Reshaping a minibinder against a Mycolicibacter DUF3168 domain-containing protein

Target sequence, possibly one domain of the protein: MSVIGSAVDPLLATKVYLDAQLAERDKGIHIGVSAPEGKPDRYILLTYGGNIFDKSHPNRFTTEHLVDVIVYDKDAVQVGLTTHLILALMLSVANTPVDTIQGRTHLLAGRPDFGPVDYPDPDVPLFGRRMGVRLLMSNSIL

Starting binder, 63 residues: MTKSEIFRQFMDRVEDSIRNDPDLDIDDALSDLYQLREVARDFGTDDGYRMVERAIRLARRRR

Co-folded model of the target and the binder:
């Protein structure tokens, strides 16, 4: 069976979008669901916070996903700057098509969910900040 | 393709669903479309908003 009817993972869509936006602004920063190998000085983690499903968001044609972003950096000033840049990029989506290995989707809108807030982790020797974004995406299967 | 053309392809599929899916809950479809219309105001062109308005009119006729 080909990839007929596959939904696009909102974390993959977010990674593809941010990689493209950061190509000129912060080339080579790691963005993914797990930390890079070794002793990284900085990276961005994406985690899934669920989808919004209620009377206002019945998810027939579009789905609102909660995407959490965690920024780590050895430099306290840089973790803040990177966090606010990522937030601005996520809130700037407006009818942004994204082509992924899982297919095409649209990032239709981004709205703040929570944070940014300090996010220290005793097992990560870096400064950390965490934020959530409400990401509206087109459904792959209607 | 442009962003507008890609969005039009998506909205064509939405309209096909409205016309052709007898099991579609029209009230749910309208709720999604009202949200999408407000989102489309920020797309930077008139086309997105108008495409969603057309889908809303189609859904209302099915009600």
């Amino acid at each position: 069976m080909s990839v007929i009817g596959s939904a696009v993972d909102p974390l993959l869509a977010t990674k593809v979008y941010l990689d493209a936006q950061l190509a000129e602004r912060d080339k080579g920063i790691h963005i993914g669901v797990s930390a890079p190998e070794g002793k990284p000085d900085r990276y961005i983690l994406l985690t899934y916070g669920g989808n919004i499903f209620d009377k206002s968001h019945p998810n027939r044609f579009t789905t609102e996903h909660l995407v959490d972003v965690i920024v780590y950096d050895k430099d306290a000033v840089q973790v803040g700057l990177t966090t606010h840049l990522i937030l601005a990029l996520m809130l700037s989506v407006a009818n942004t098509p994204v082509d992924t290995i899982q297919g095409r989707t649209h990032l239709l809108a981004g709205r703040p969910d929570f944070g940014p807030v300090d996010y220290p982790d005793p097992d990560v020797p870096l400064f950390g900040r965490r934020m959530g974004v409400r990401l509206l995406m087109s459904n792959s299967i209607l | 393709m442009t962003k507008s053309e890609i969005f039009r392809q998506f909205m064509d599929r939405v309209e096909d669903s409205i016309r052709n899916d007898p099991d579609l809950d029209i009230d749910d479809a309208l709720s999604d479309l009202y949200q999408l219309r407000e989102v489309a105001r920020d797309f930077g062109t008139d086309d997105g908003y108008r495409m969603v308005e057309r889908a809303i009119r189609l859904a209302r006729r099915r009600r």

The site spans target strands and loops. The binder's first helix lies across target Asn95, Pro97, Arg104 and His106, while its second runs from the target's His57–Phe61 loop to Leu108 and Ala94. Below, residues numbered up to 43 are the binder's unless marked otherwise, and higher numbers are the target's.

All structures and binding effects here come from computation, not measurement. Each design is compared with the parent, meaning the best design so far, and its swaps are carried forward only if it beats that parent.

1. With Ile6Glu and Val14Gln, the modelled interface deteriorates sharply. Glu6 forms a salt bridge with target Arg104 and a hydrogen bond to His106, but gives up isoleucine's contact with Pro97. Gln14 still meets Phe61, now with a polar side chain. The new bonds may not repay the loss of nonpolar surface.

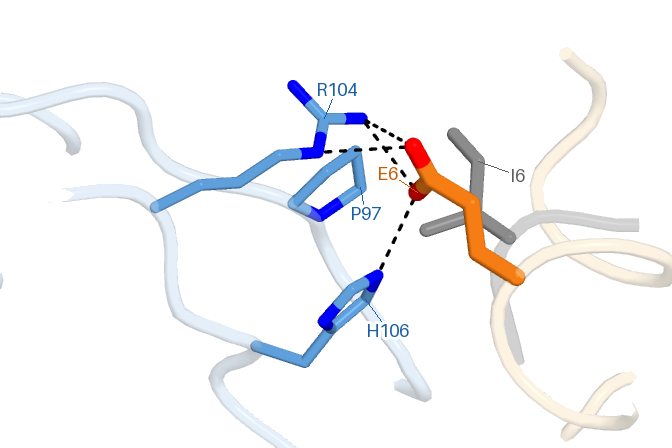
Ile6Glu beside target Pro97, Arg104 and His106, with the old side chain gray, the new one orange and target residues blue. In every panel, a dashed line is a polar contact in that particular model; the text counts only contacts that most of the models share.

2. Combining Gln9Glu, Leu24Phe, Asp28Leu and Phe43Tyr is expected to give a much weaker binder. In the parent, Leu24 and Asp28 rest against the target's Pro58–Phe61 stretch, and Phe43 against Ala94 and Asn95. The new design cannot be placed reliably, so contacts offer no explanation.

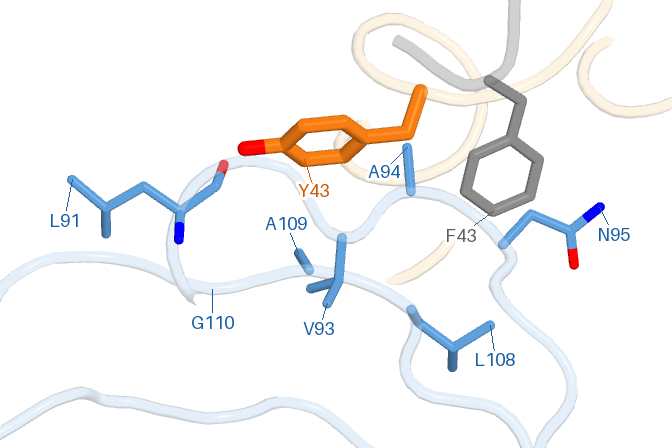
Phe43Tyr, overlaid on the parent's pose, near target Ala94, Asn95 and Leu108.

3. Lys3Asp and Asp28Glu make the modelled interface far worse. Asp3 keeps a backbone hydrogen bond to target Asn95 but no longer reaches Pro97. Glu28 trades Pro58 for a salt bridge with Arg60, while nearby Asp32 shifts from Asn59 to Thr62. Either disturbance could outweigh the added charge pair.

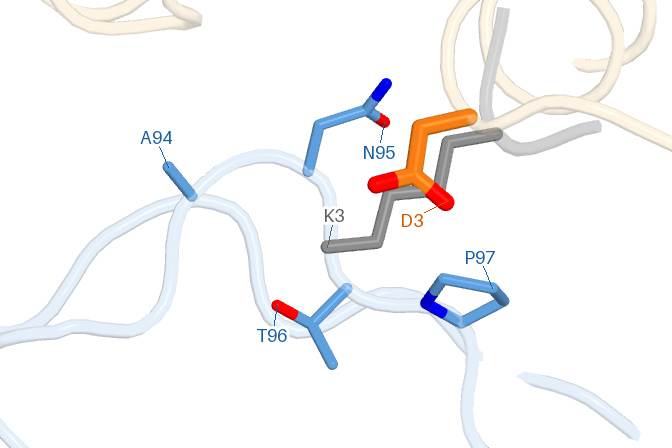
Lys3Asp with target Ala94, Asn95 and Pro97.

4. The design carrying Leu24His and Asp42Glu is expected to be a far weaker binder. Leu24, in a binder loop, lies against target Arg60 and Phe61, whereas histidine finds no lasting contact. Glu42 gains a salt bridge with Arg111, but Ser31 and Asp32 lose Pro58, suggesting a looser hold on the target loop.

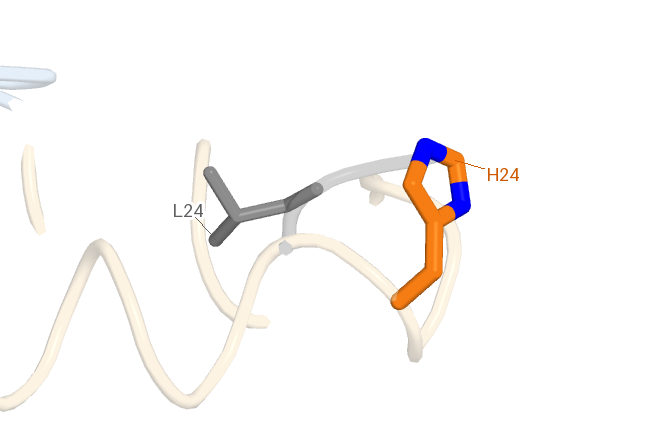
Leu24His, with the parent superimposed on the new pose.

5. After Asp25Ser and Ala29Leu, the modelled interface deteriorates greatly. Asp25 has no regular partner in the parent, while Ala29 sits against target Phe61. Leucine may be too bulky for that spot, though there is no dependable pose to confirm it.

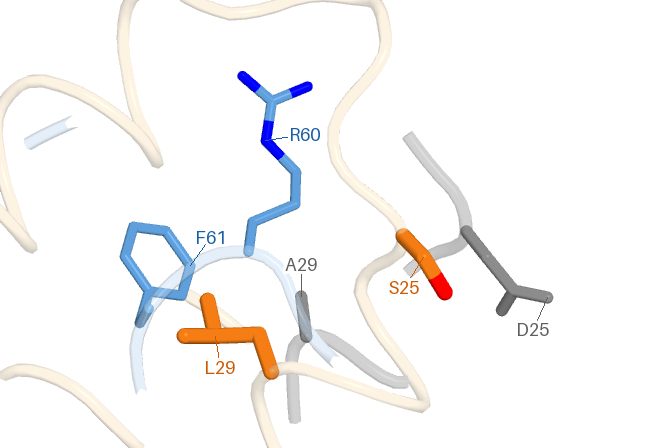
Ala29Leu and Asp25Ser with target Arg60 and Phe61.

6. Phe10Gln with Leu33Gln yields a much weaker predicted binder. Both original side chains touch target Phe61, and Phe10 also meets His106, Ser138 and Leu142. The new placement is uncertain, but glutamine plausibly suits this patch poorly, since burying an amide without hydrogen-bond partners is costly.

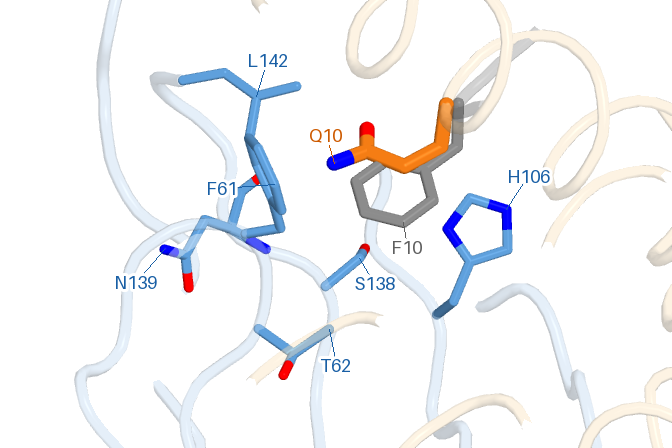
Phe10Gln, overlaid on the parent's pose, among target Phe61, His106, Ser138 and Leu142.

7. Phe10Leu, Arg13Tyr, Leu36Phe and Val39Leu together worsen the modelled interface severely. They remove the ring at position 10, replace the arginine bonded to target Ser140's backbone, and enlarge the residues facing Thr62, Leu108 and Leu136. No trustworthy pose emerges, leaving the cause open.

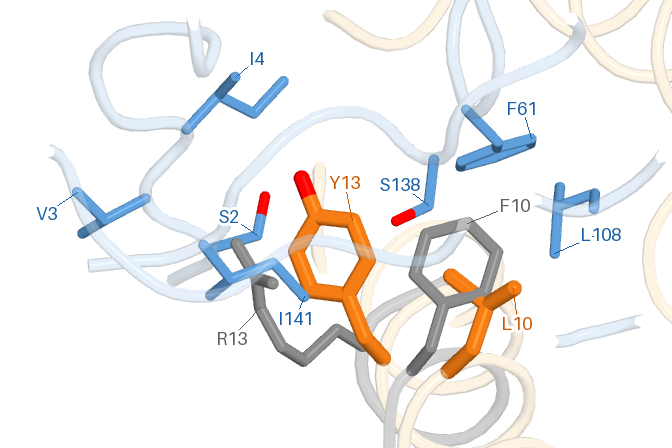
Phe10Leu and Arg13Tyr with target Phe61, Leu108, Ser138 and Ile141.

8. With Ile6Lys, Gln9Glu, Arg13Lys and Phe43Trp, the modelled interface improves. Lys6 keeps isoleucine's contacts with target Pro97 and Arg104 and adds a salt bridge to Asp99. Its charge lies near that of Arg104, but Glu9 pairs with this arginine, which glutamine only grazed, and may ease the repulsion. Trp43 retains Ala94 and Asn95 and extends to Leu108, donating a hydrogen bond to its backbone as phenylalanine's ring cannot. Lys13 keeps Leu142 but loses the bond to Ser140. No single swap can take the credit, and all four pass into the new parent.

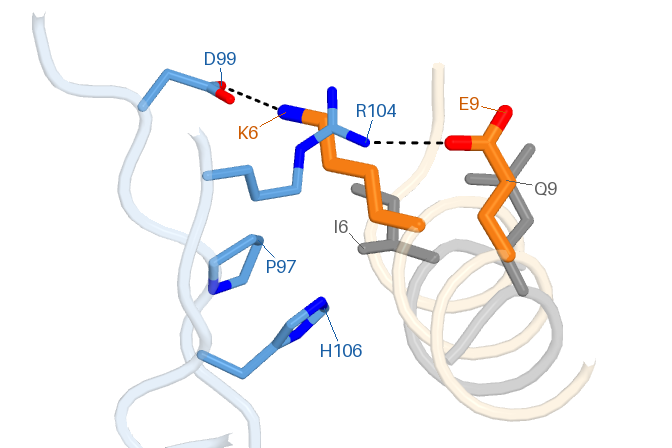
Ile6Lys and Gln9Glu with target Pro97, Asp99, Arg104 and His106.

9. Lys3Ala, Phe10Trp, Lys13Arg and Trp43Asn are expected to make a weaker binder. Trp10 and Arg13 gain hydrogen bonds to the target backbone at Asn139 and Ile141. However, Ala3 loses the bond to Ala94, Asn43 touches only Ala94, and Val39 leaves Leu108 and Leu136. The losses at that end appear to outweigh the gains.

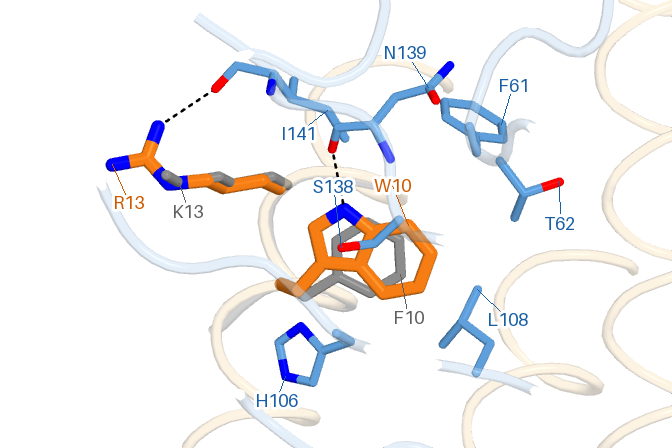
Phe10Trp and Lys13Arg with target Phe61, His106, Asn139 and Ile141.

10. The modelled interface deteriorates markedly under Lys13Arg, Ser17Val, Ala29Ser and Trp43Asn. Val17 adds packing against target Phe61 and Ile141, Arg13 bonds to Ile141's backbone, and Ser29 stays beside Phe61. Asn43, though, gives up tryptophan's packing and hydrogen bond, and Ile18 leaves Phe61. This again suggests that a large ring helps at position 43.

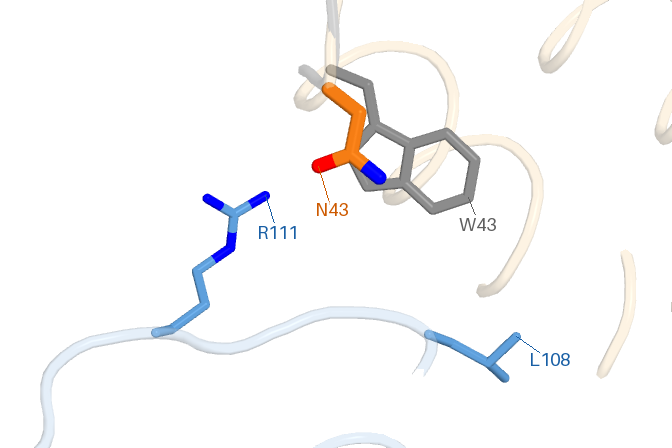
Trp43Asn near target Leu108 and Arg111, with the parent superimposed on the new pose.

11. A design with Phe7Leu, Phe10Met, Ile18Leu and Leu24Ile is expected to be a much weaker binder. Leu18 still touches target Phe61, but Met10 and Ile24 do not, and Leu7 loses His106. Every swap preserves nonpolar character, so shape and reach probably matter too.

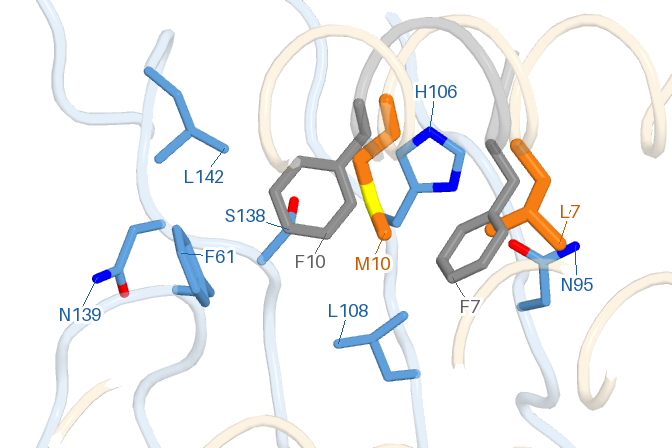
Phe10Met and Phe7Leu with target Phe61, Asn95, His106 and Ser138.

12. Lys13Leu and Val14Leu are expected to make a stronger binder. Position 13 moves from target Leu142 to Ile141, and Leu14, longer than valine, reaches Ile141 while keeping Phe61. Together the leucines seem to give these hydrophobic loop residues a more continuous nonpolar cover. This design becomes the parent.

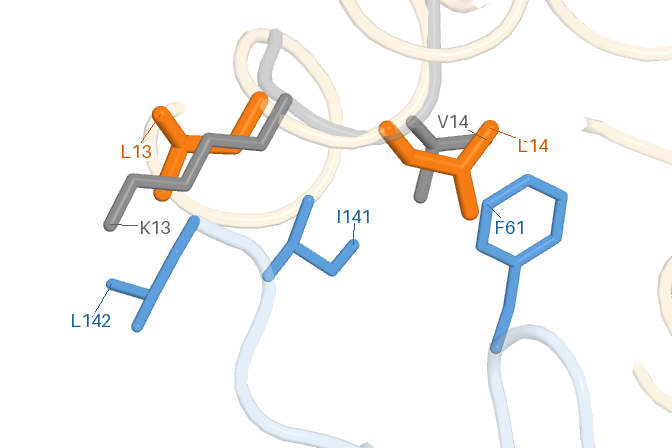
Val14Leu and Lys13Leu with target Phe61, Ile141 and Leu142.

13. With Lys3Trp, Phe7Leu, Ser17Tyr and Asp32Glu, predicted binding is far weaker. Tyr17 settles against target Arg60 and Phe61, and Glu32 bonds to Thr62 instead of Asn59. Along the first helix, Trp3 loses the bond to Ala94, Leu7 only brushes Asn95, and Lys6 parts from Asp99, so the start of that helix may be less well seated.

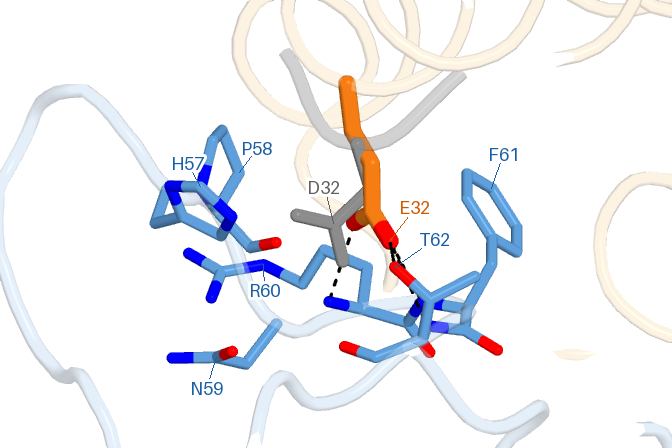
Asp32Glu beside target His57 through Thr62.

14. Asp28Glu and Asp32Gly cause a steep deterioration of the modelled interface. In the parent, Asp32 hydrogen-bonds to the backbone of target Asn59, Arg60 and Phe61, and glycine has no side chain to do so. Glu28 also loses the Pro58 contact and Arg60 salt bridge that Asp28 makes in this parent. New contacts between Leu13 and the target's Ser2 and Ile4 apparently fail to compensate.

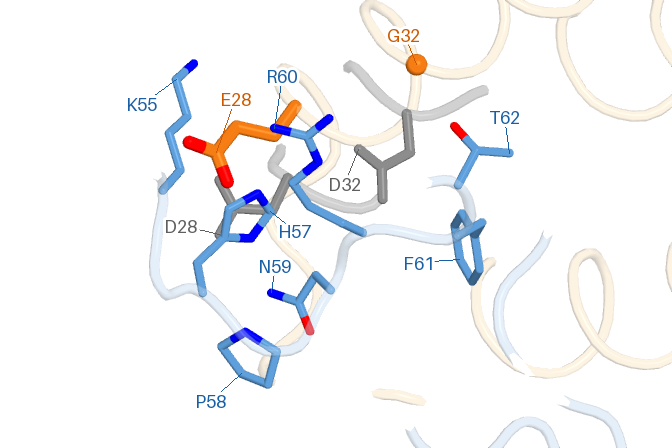
Asp32Gly and Asp28Glu with target His57, Pro58, Asn59, Arg60 and Phe61.

15. Pairing Asp25Glu with Asp28Asn gives a weaker predicted binder. Position 25 has no consistent target contact before or after. Neutral Asn28 loses the salt bridge to target Arg60 and hardly reaches Pro58, which Ser31 and Asp32 also release. That makes position 28 the likelier cause.

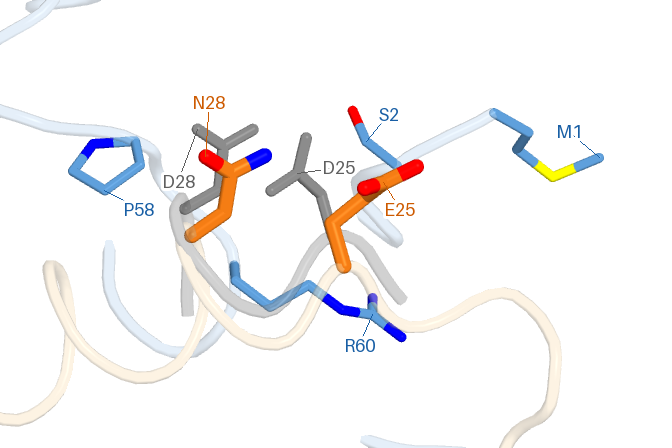
Asp28Asn and Asp25Glu with target Pro58 and Arg60.

16. Under Phe7Tyr, Leu13Asp, Leu24Met and Asp32Glu, the modelled interface deteriorates. The binder shifts, with Glu32 and Met24 engaging more of the target loop. Meanwhile Asp13 loses Ile141, Tyr7 loses His106, and Lys3 leaves Ala94, Asn95 and Pro97. Gains at one end may come at the other's expense.

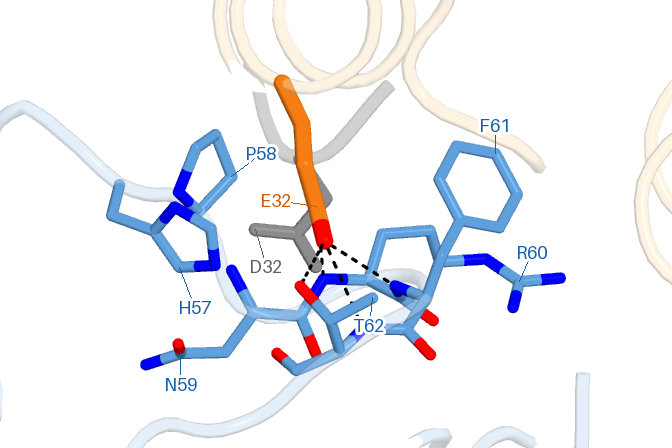
Asp32Glu with target Asn59, Arg60, Phe61 and Thr62.

17. Glu9Lys, Leu13Lys, Leu33Glu and Leu36Ala are expected to produce a far weaker binder. Its position is unresolved, so only the parent offers clues: Lys9 would face the like charge of target Arg104, Lys13 and Glu33 would bring charges against Ile141 and Phe61, and Ala36 would offer Leu108 less surface.

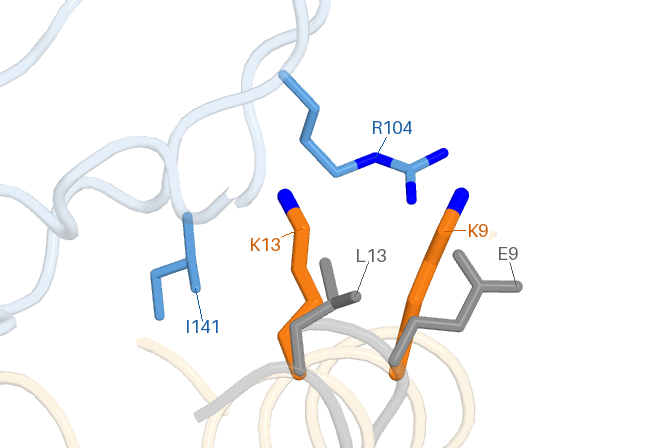
Leu13Lys and Glu9Lys, overlaid on the parent's pose, near target Arg104 and Ile141.

18. With Lys6Tyr and Phe10Tyr, the modelled interface worsens. Tyr10 adds a hydrogen bond to target Phe61's backbone and a contact with His106. Tyr6 keeps Pro97 and Arg104 but cannot form the salt bridge to Asp99, and Lys3 and Phe7 lose packing nearby, which may cancel those gains.

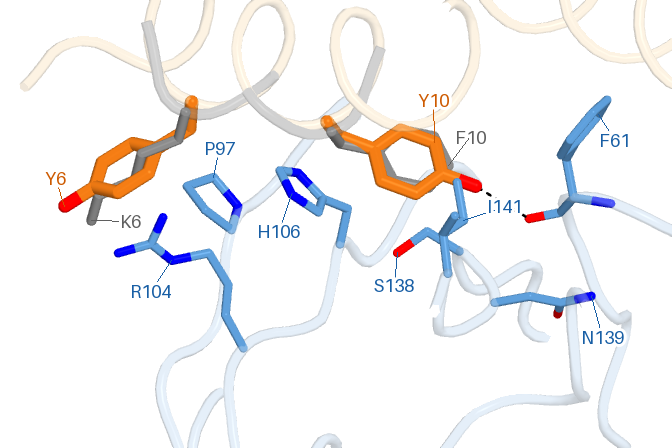
Phe10Tyr and Lys6Tyr with target Phe61, Pro97, Arg104 and His106.

19. The design bearing Glu9Arg and Asp32Gly is expected to be a much weaker binder. It adopts no convincing pose. Judging from the parent, Arg9 would turn attraction to target Arg104 into repulsion, while Gly32 would forfeit the hydrogen bonds to the loop backbone.

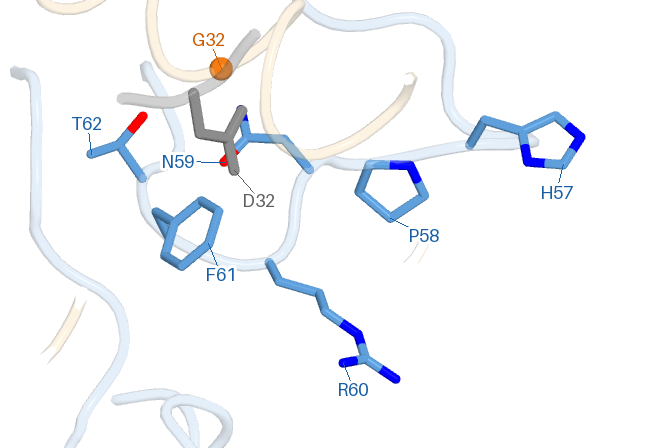
Asp32Gly beside target His57 through Thr62.

The best overall is design 12, which carries Ile6Lys, Gln9Glu, Arg13Leu, Val14Leu and Phe43Trp relative to the start. It is expected to be a far stronger binder than the starting design, and its interface is predicted with confidence.

Final sequence: MTKSEKFREFMDLLEDSIRNDPDLDIDDALSDLYQLREVARDWGTDDGYRMVERAIRLARRRR

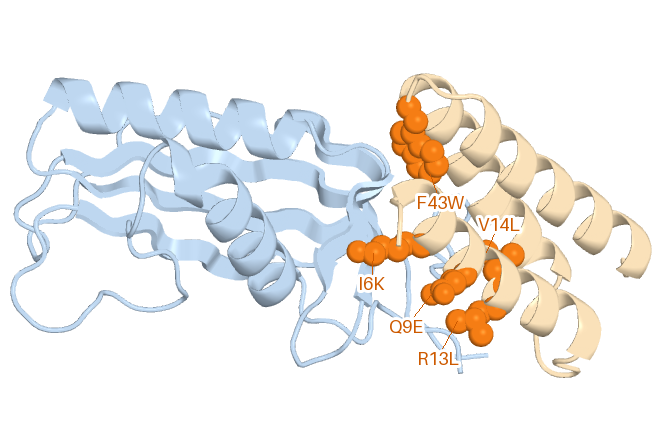
The whole final complex, with the target pale blue, the binder pale orange and side chains that differ from the start as orange spheres.

The predictions favor a binder that holds both ends of the site, although swaps always come in groups here and each position's role is inferred. At the target loop, they favor Asp32 for backbone hydrogen bonds and Asp28 beside Arg60. Around target Phe61 and Ile141, they favor fitted nonpolar side chains: Phe10, Leu13, Leu14, Ile18, Leu24, Leu33 and a small Ala29. Across the strands, they favor Lys6 and Glu9 opposite Asp99 and Arg104, Lys3 and Phe7 near Asn95, and Leu36, Val39 and a large Trp43 around Leu108.

They disfavor designs that put polar groups into the hydrophobic cluster, reverse the charge at position 9, shrink the rings at 7, 10 or 43, or replace the aspartates at 28 and 32. In these models, an extra salt bridge or hydrogen bond seldom pays when existing packing is lost along the way.